# Side-chain replacements in a minibinder against a Pseudomonas CesT family chaperone

The starting design is a 71-residue minibinder that lays two helices against a CesT family type III secretion system chaperone from Pseudomonas.

Target: MKQLLLRLAQRLAIEPPSADSHGCYHIFLEGHDLVLEPTGTQFTVRSVLPCALDLQGQEGLAAAQRALEMVTGWARRVPQAVVVDPQGQWVVEARVELAGLQYPRFERLLYAQVEALEALRPLFDMSPRRRHGGAMVCRP

Starting binder: EDDEEKLEYALDNFERGLDSVLEVLKKASKNKDDKKKFRKKLKKVIKDEMKALFKEFGLEDFAEEFLAELD

Backbone model:
Amino acid sequence: MKQLLLRLAQRLAIEPPSADSHGCYHIFLEGHDLVLEPTGTQFTVRSVLPCALDLQGQEGLAAAQRALEMVTGWARRVPQAVVVDPQGQWVVEARVELAGLQYPRFERLLYAQVEALEALRPLFDMSPRRRHGGAMVCRP
Amino acid sequence: EDDEEKLEYALDNFERGLDSVLEVLKKASKNKDDKKKFRKKLKKVIKDEMKALFKEFGLEDFAEEFLAELD
Repeated sequence: MKQLLLRLAQRLAIEPPSADSHGCYHIFLEGHDLVLEPTGTQFTVRSVLPCALDLQGQEGLAAAQRALEMVTGWARRVPQAVVVDPQGQWVVEARVELAGLQYPRFERLLYAQVEALEALRPLFDMSPRRRHGGAMVCRP
Repeated sequence: EDDEEKLEYALDNFERGLDSVLEVLKKASKNKDDKKKFRKKLKKVIKDEMKALFKEFGLEDFAEEFLAELD
């Protein structure tokens, strides 16, 4: 993984990311935070969406249904899944095998994560319960 | 190029997403009728989406196994 991250850093002209205290790498790409967590022979690219859908409301349920439909719609193109964690936060994630992973595919995976996050943005921006507008407190 | 492998991964992703939503609904809902109504609605949508997905991959024969798993 470090060699892939070094090459990514070179192409983006950024400092190579270091693992945090839990062994995860944090990447800021195209305005989105991506967390790469190595687990055995795989790693997970994960992003937590900053809003929660109110699953007891009709609009929140409709958005959840739409998000799950979008996963099936992009399945031929990108490997991303959408899940709700135990804390009720929406998470976009993909699990990928490290063995034999070449840099072009690694880069496409990261941009697929951005694409999935961008596709979901209208659903989470439309949640009426979510008043907090700071969905992305990021700097370019 | 393994279309079957891609389809299995896609089904796993969708199933994980659905299960996570249902688990939150079990914990948050005070009304059992609302949970039952939501399950029924989602079950229909998922069946339709899975049929379309399997048809798109040319693997319609596997749709019945997945639909049986959804209750």

Binder helix 1 runs along target residues Pro79 to Val84, while helix 2 follows the target's helical surface from Leu61 to Arg76. All structures and outcomes are computed, with a predicted interface score standing in for an assay. Each mutant is compared with the reference, the best design so far. Replaced residues belong to the binder, and their contact partners to the target.

## p.Ser29Ile

Ser29, in a binder loop, grazes target Gln56. The score is essentially unchanged. Isoleucine reaches Leu61, but binder Tyr9 loses its contacts with Pro79, possibly offsetting any benefit.

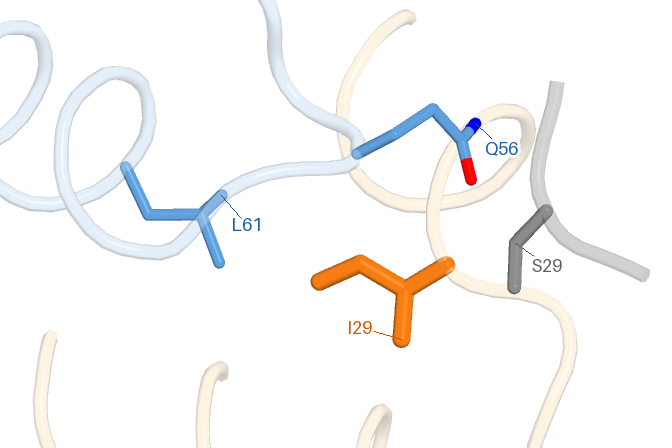
p.Ser29Ile near Gln56 and Leu61, with the old side chain gray, the new one orange and target residues blue. Here and below, any dashes link polar atoms that lie close in one sampled model; the text follows the consensus of the predictions, so the two can differ.

## p.Leu53Phe

Binder Leu53, in helix 2, lies just within reach of target Thr72. The mutant is less likely to bind, by the model. No reliable pose emerges; the ring may be too bulky here.

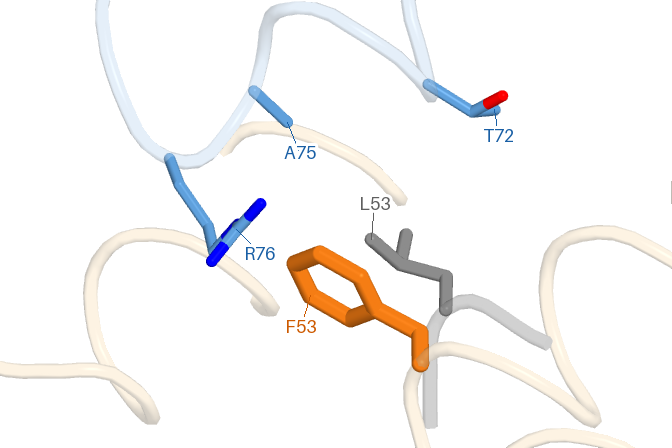
p.Leu53Phe overlaid on the reference pose, with target Thr72, Ala75 and Arg76.

## p.Tyr9Glu and p.Val24Leu

In helix 1, Tyr9 rests on target Pro79 and hydrogen-bonds to the backbone of Pro79 and Arg95; Val24 contacts Leu55 and Val84. Predicted binding is about the same. Glu9 keeps only the Pro79 packing and Leu24 trades Val84 for Gly88, suggesting that the tyrosine's bonds are dispensable.

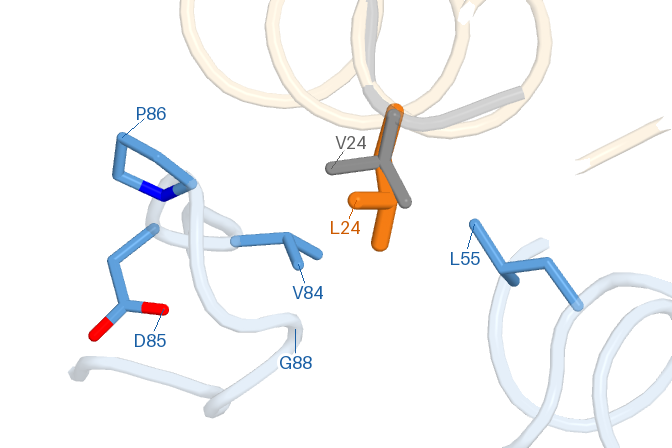
p.Val24Leu with target Leu55, Val84 and Gly88.

## p.Asn13Leu and p.Leu25Val

Asn13, in helix 1, hydrogen-bonds to the target's Pro79 backbone and contacts Ala81; Leu25 sits against Leu55 and Leu61. The pair is a predicted loss. The pose is uncertain, but leucine cannot make the side-chain hydrogen bond and valine has less reach, so either could be responsible.

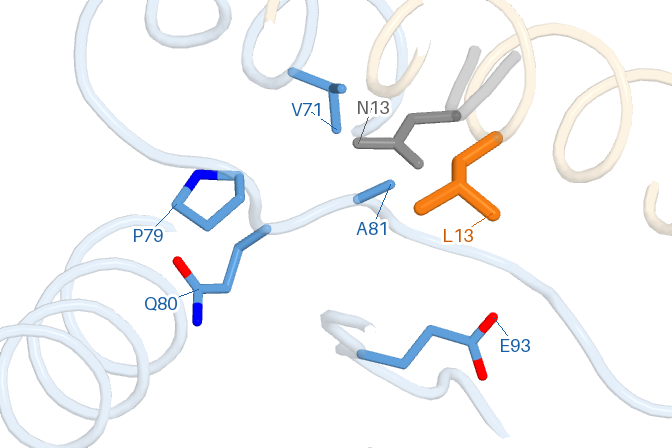
p.Asn13Leu with target Pro79, Gln80 and Ala81.

## p.Asn13Phe and p.Val45Leu

Asn13 again gives up its place by target Pro79, and Val45, in helix 2, lies against Gln65 and Glu69. This mutant is inferior by the score and has no dependable pose. Losing the asparagine's hydrogen bond is a plausible cause, though Leu45 may contribute.

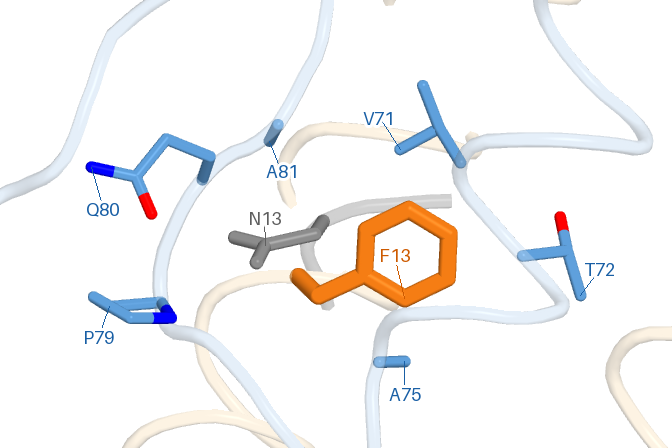
p.Asn13Phe with target Ala75, Pro79 and Ala81.

## p.Gly17Pro and p.Leu18Asn

Both helix 1 residues skim target Leu68, and Gly17 also approaches Val82 and Val83. The mutant is predicted to bind more weakly. The model cannot place it confidently; proline may disrupt the helix, and asparagine puts a polar group near a hydrophobic surface.

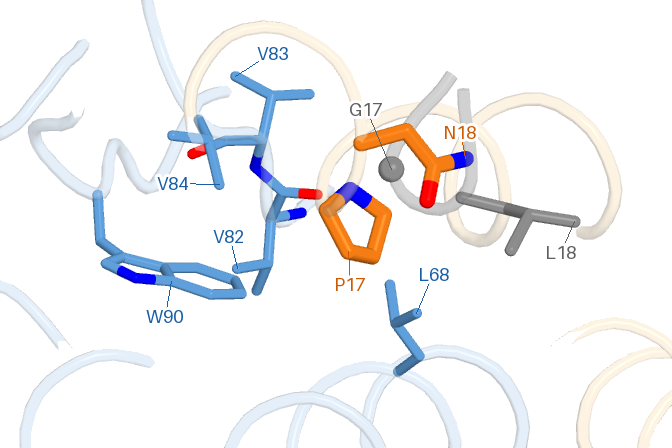
p.Gly17Pro and p.Leu18Asn overlaid on the reference pose, with target Leu68, Val82 and Val83.

## p.Tyr9His and p.Arg16Leu

Tyr9 bonds to the target backbone at Pro79 and Arg95; Arg16, also in helix 1, forms a salt bridge with Glu93 but sits near positively charged Arg95. The score hardly moves. His9 retains the Pro79 contacts and Leu16 settles on Val83. New packing and reduced repulsion may balance the lost salt bridge.

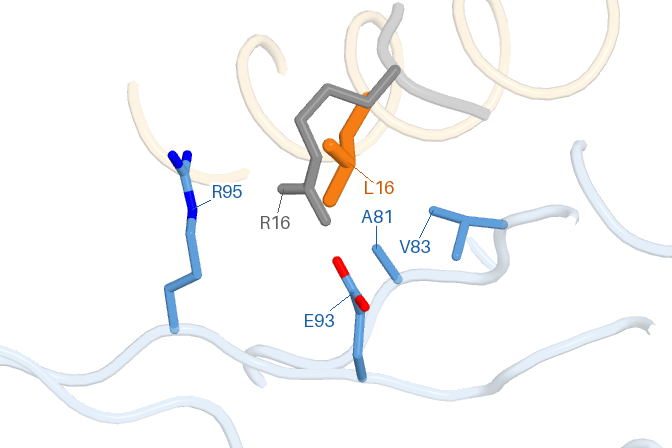
p.Arg16Leu with target Val83, Glu93 and Arg95.

## p.Ser20Leu

Ser20, in helix 1, contacts target Val83 and Val84 and hydrogen-bonds to the Val84 backbone. There is no clear predicted change. Leucine adds Leu68, Val82 and Trp90, but the hydrogen bond disappears and the pose shifts, apparently cancelling the extra packing.

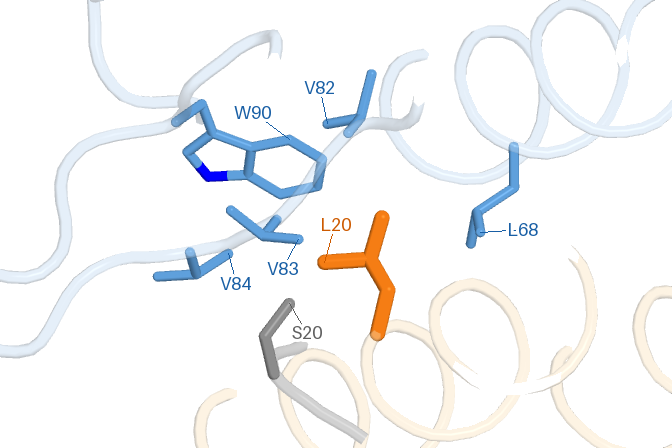
p.Ser20Leu with target Leu68, Val82, Val83, Val84 and Trp90.

## p.Arg16Leu and p.Lys30Tyr

Arg16 pairs with target Glu93, whereas Lys30, in the loop, has no consistent partner. The model rates this mutant less likely to bind and leaves its pose unresolved. Leu16 is tolerated alongside His9, so suspicion falls on Tyr30, although it is not tested alone.

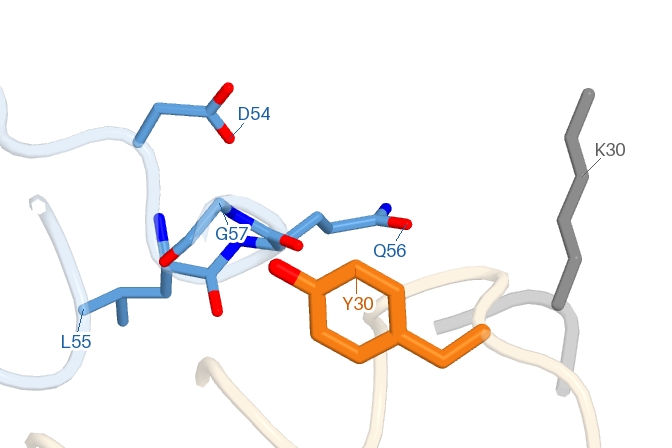
p.Lys30Tyr overlaid on the reference pose, with target Leu55 and Gln56.

## p.Tyr9Arg

Tyr9, which lies on target Pro79 and bonds to its backbone and that of Arg95, is now replaced alone. The result is a predicted gain, and this mutant becomes the reference. Arg9 keeps the Pro79 packing and hydrogen-bonds to the Ala75 backbone, while binder Lys6 gains a bond to the Arg76 backbone. Arginine's long, flexible donor may reach a carbonyl that glutamate and histidine cannot use.

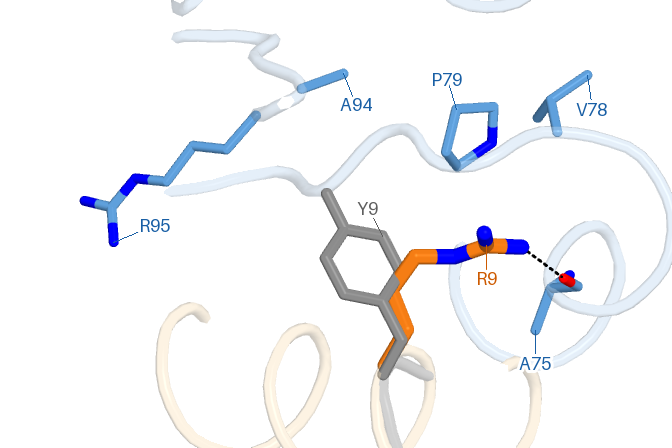
p.Tyr9Arg with target Ala75, Pro79 and Arg95.

## p.Leu18Arg and p.Phe38Lys

Leu18 has marginal contact with target Leu68, and Phe38, in helix 2, covers Leu61. Predicted binding weakens. Arg18 remains marginal, Lys38 exchanges the Leu61 packing for a bond to the Gln56 backbone, and binder Phe14 loses Thr72. Charges probably suit these hydrophobic positions poorly, though their separate effects are unknown.

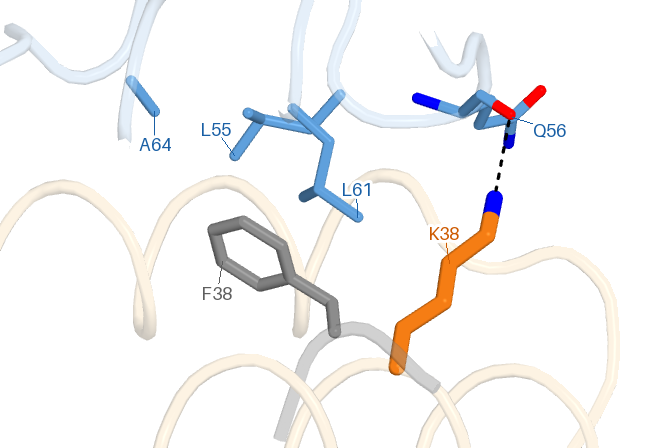
p.Phe38Lys with target Leu55, Gln56 and Leu61.

## p.Val24Leu

Val24, against target Leu55 and Val84, is replaced alone this time. The mutant is level with the reference by the score. Leucine again swaps Val84 for Gly88, seemingly an even trade. Binder Arg9 loses its Ala75 bond, so that bond may not fully explain arginine's advantage.

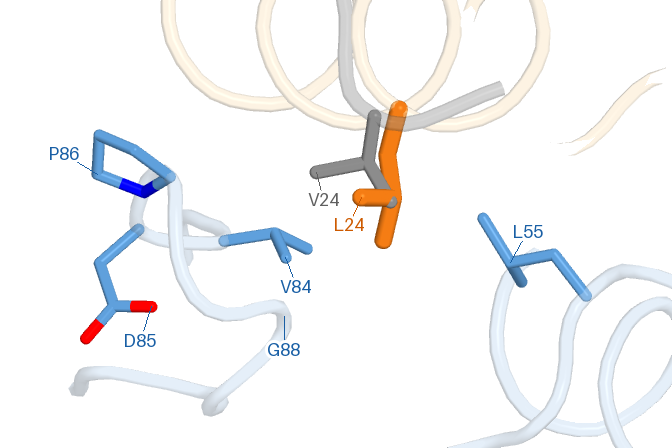
p.Val24Leu with target Leu55, Val84 and Gly88.

## p.Val21Ile

Val21, in helix 1, contacts target Ala64 and Trp90. Predicted binding stays similar. Isoleucine touches Leu55, Leu68 and Trp90, but binder Leu25 loses Leu55, so packing appears merely redistributed.

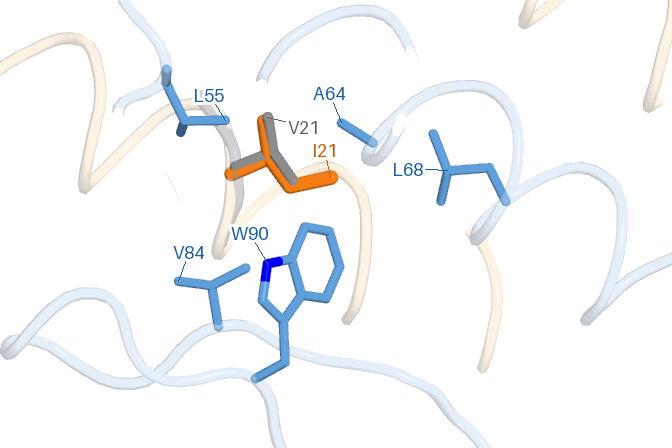
p.Val21Ile with target Leu55, Ala64, Leu68 and Trp90.

## p.Gly17Thr and p.Glu49Gln

Gly17 leaves target Leu68, Val82 and Val83 almost untouched. Glu49, in helix 2, hydrogen-bonds to Thr72 but lies against the similarly charged Glu69. The mutant is predicted to bind much more tightly, and both replacements enter the reference.

Thr17 meets Leu68 and hydrogen-bonds to the Val82 backbone. Gln49 preserves the Thr72 bond, adds Leu68 and brings no charge to Glu69. Filling a gap and relieving repulsion are both plausible explanations, and the credit cannot be divided.

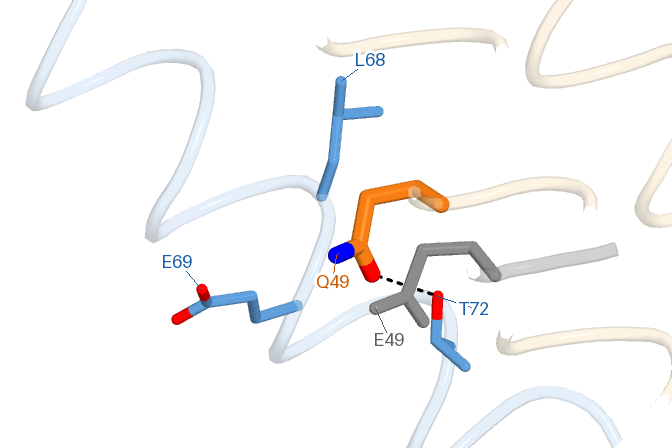
p.Glu49Gln with target Leu68, Glu69 and Thr72.

## p.Ala28Asn

Ala28, in the loop, only brushes target Gln56. The score shows no real difference. Asparagine makes equally little contact, consistent with a peripheral position.

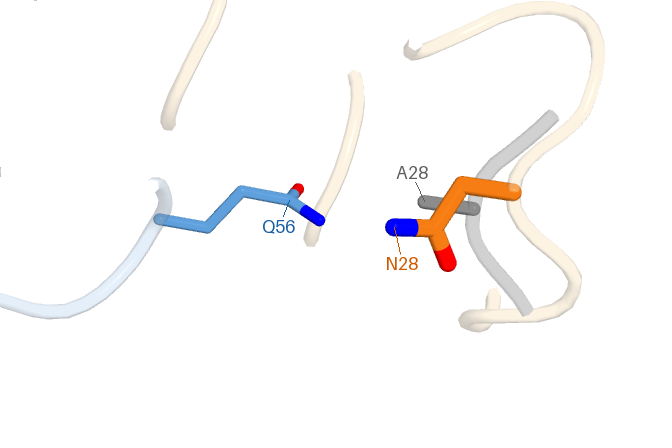
p.Ala28Asn with target Gln56.

## p.Lys6Val

Lys6, early in helix 1, lies against target Arg76 and hydrogen-bonds to its backbone. The mutant is superior by the score and becomes the reference. Valine scarcely reaches Ala75 or Arg76, so local packing does not explain the gain. Removing a positive charge near Arg76 may help, as may new contacts from binder Val21 to target Leu53, and from binder Leu25 and Lys30 to target Leu55.

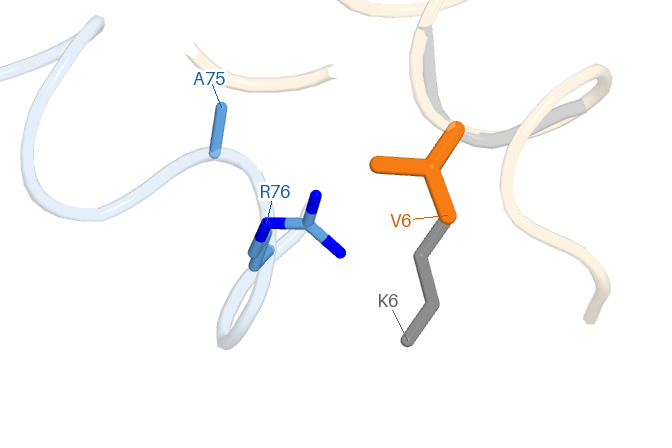
p.Lys6Val with target Ala75 and Arg76.

## p.Asn13Gln

Asn13 still bonds to the target's Pro79 backbone and contacts Ala81. Lengthening it by one methylene brings a large predicted loss. Glutamine bonds instead to the Val78 and Gln80 backbone and packs more widely, but the pose shifts, separating binder Phe14 from Val71, Val21 from Leu53 and Val24 from Gly88. Together with the leucine and phenylalanine mutants, this suggests that both asparagine's length and its polarity matter.

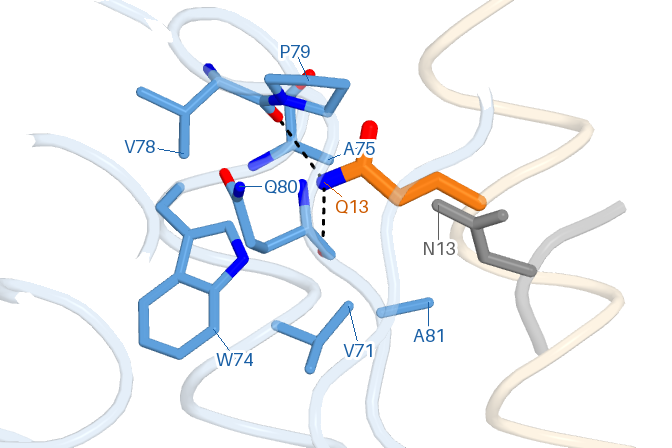
p.Asn13Gln with target Ala75, Val78, Pro79, Gln80 and Ala81.

## Final design and target preferences

The best design carries p.Lys6Val, p.Tyr9Arg, p.Gly17Thr and p.Glu49Gln. It has a confidently modelled interface and is far superior to the start by the score.

Final binder: EDDEEVLERALDNFERTLDSVLEVLKKASKNKDDKKKFRKKLKKVIKDQMKALFKEFGLEDFAEEFLAELD

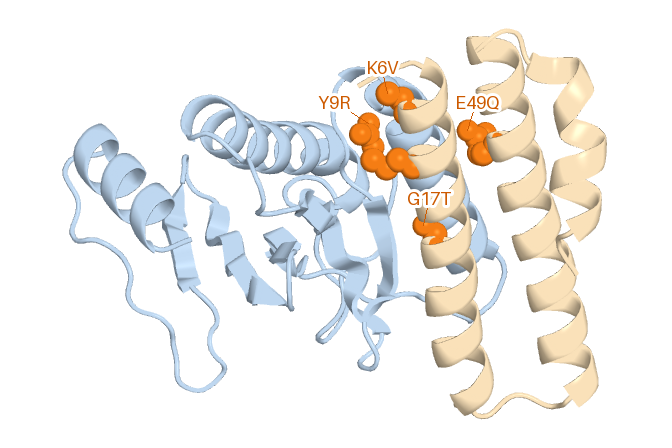
The final complex, with the target pale blue, the binder pale orange and side chains that differ from the start as orange spheres.

The predictions favor short polar side chains along the target's exposed backbone: binder Asn13 at Pro79, Thr17 at Val82 and Ser20 at Val84. Arginine is preferred at binder position 9, beside target Ala75 and Pro79. Near target Arg76, valine outperforms lysine at position 6, and binder Asp3 supplies a salt bridge. Neutral Gln49, introduced together with Thr17, appears to suit target Glu69 and Thr72.

Hydrophobic side chains carry much of the remaining modelled interface: binder Phe14 and Ile46 on target Leu68, and binder Val21, Leu25 and Phe38 around target Leu53, Leu55 and Leu61. Extra bulk at binder positions 20, 21, 24 and 29 brings no predicted benefit. The predictions argue against lengthening Asn13 or placing phenylalanine at binder position 53. Less certainly, since these come from paired replacements, they disfavor a hydrophobic residue at 13, proline at 17, tyrosine at 30, and polar or charged residues at 18 and 38.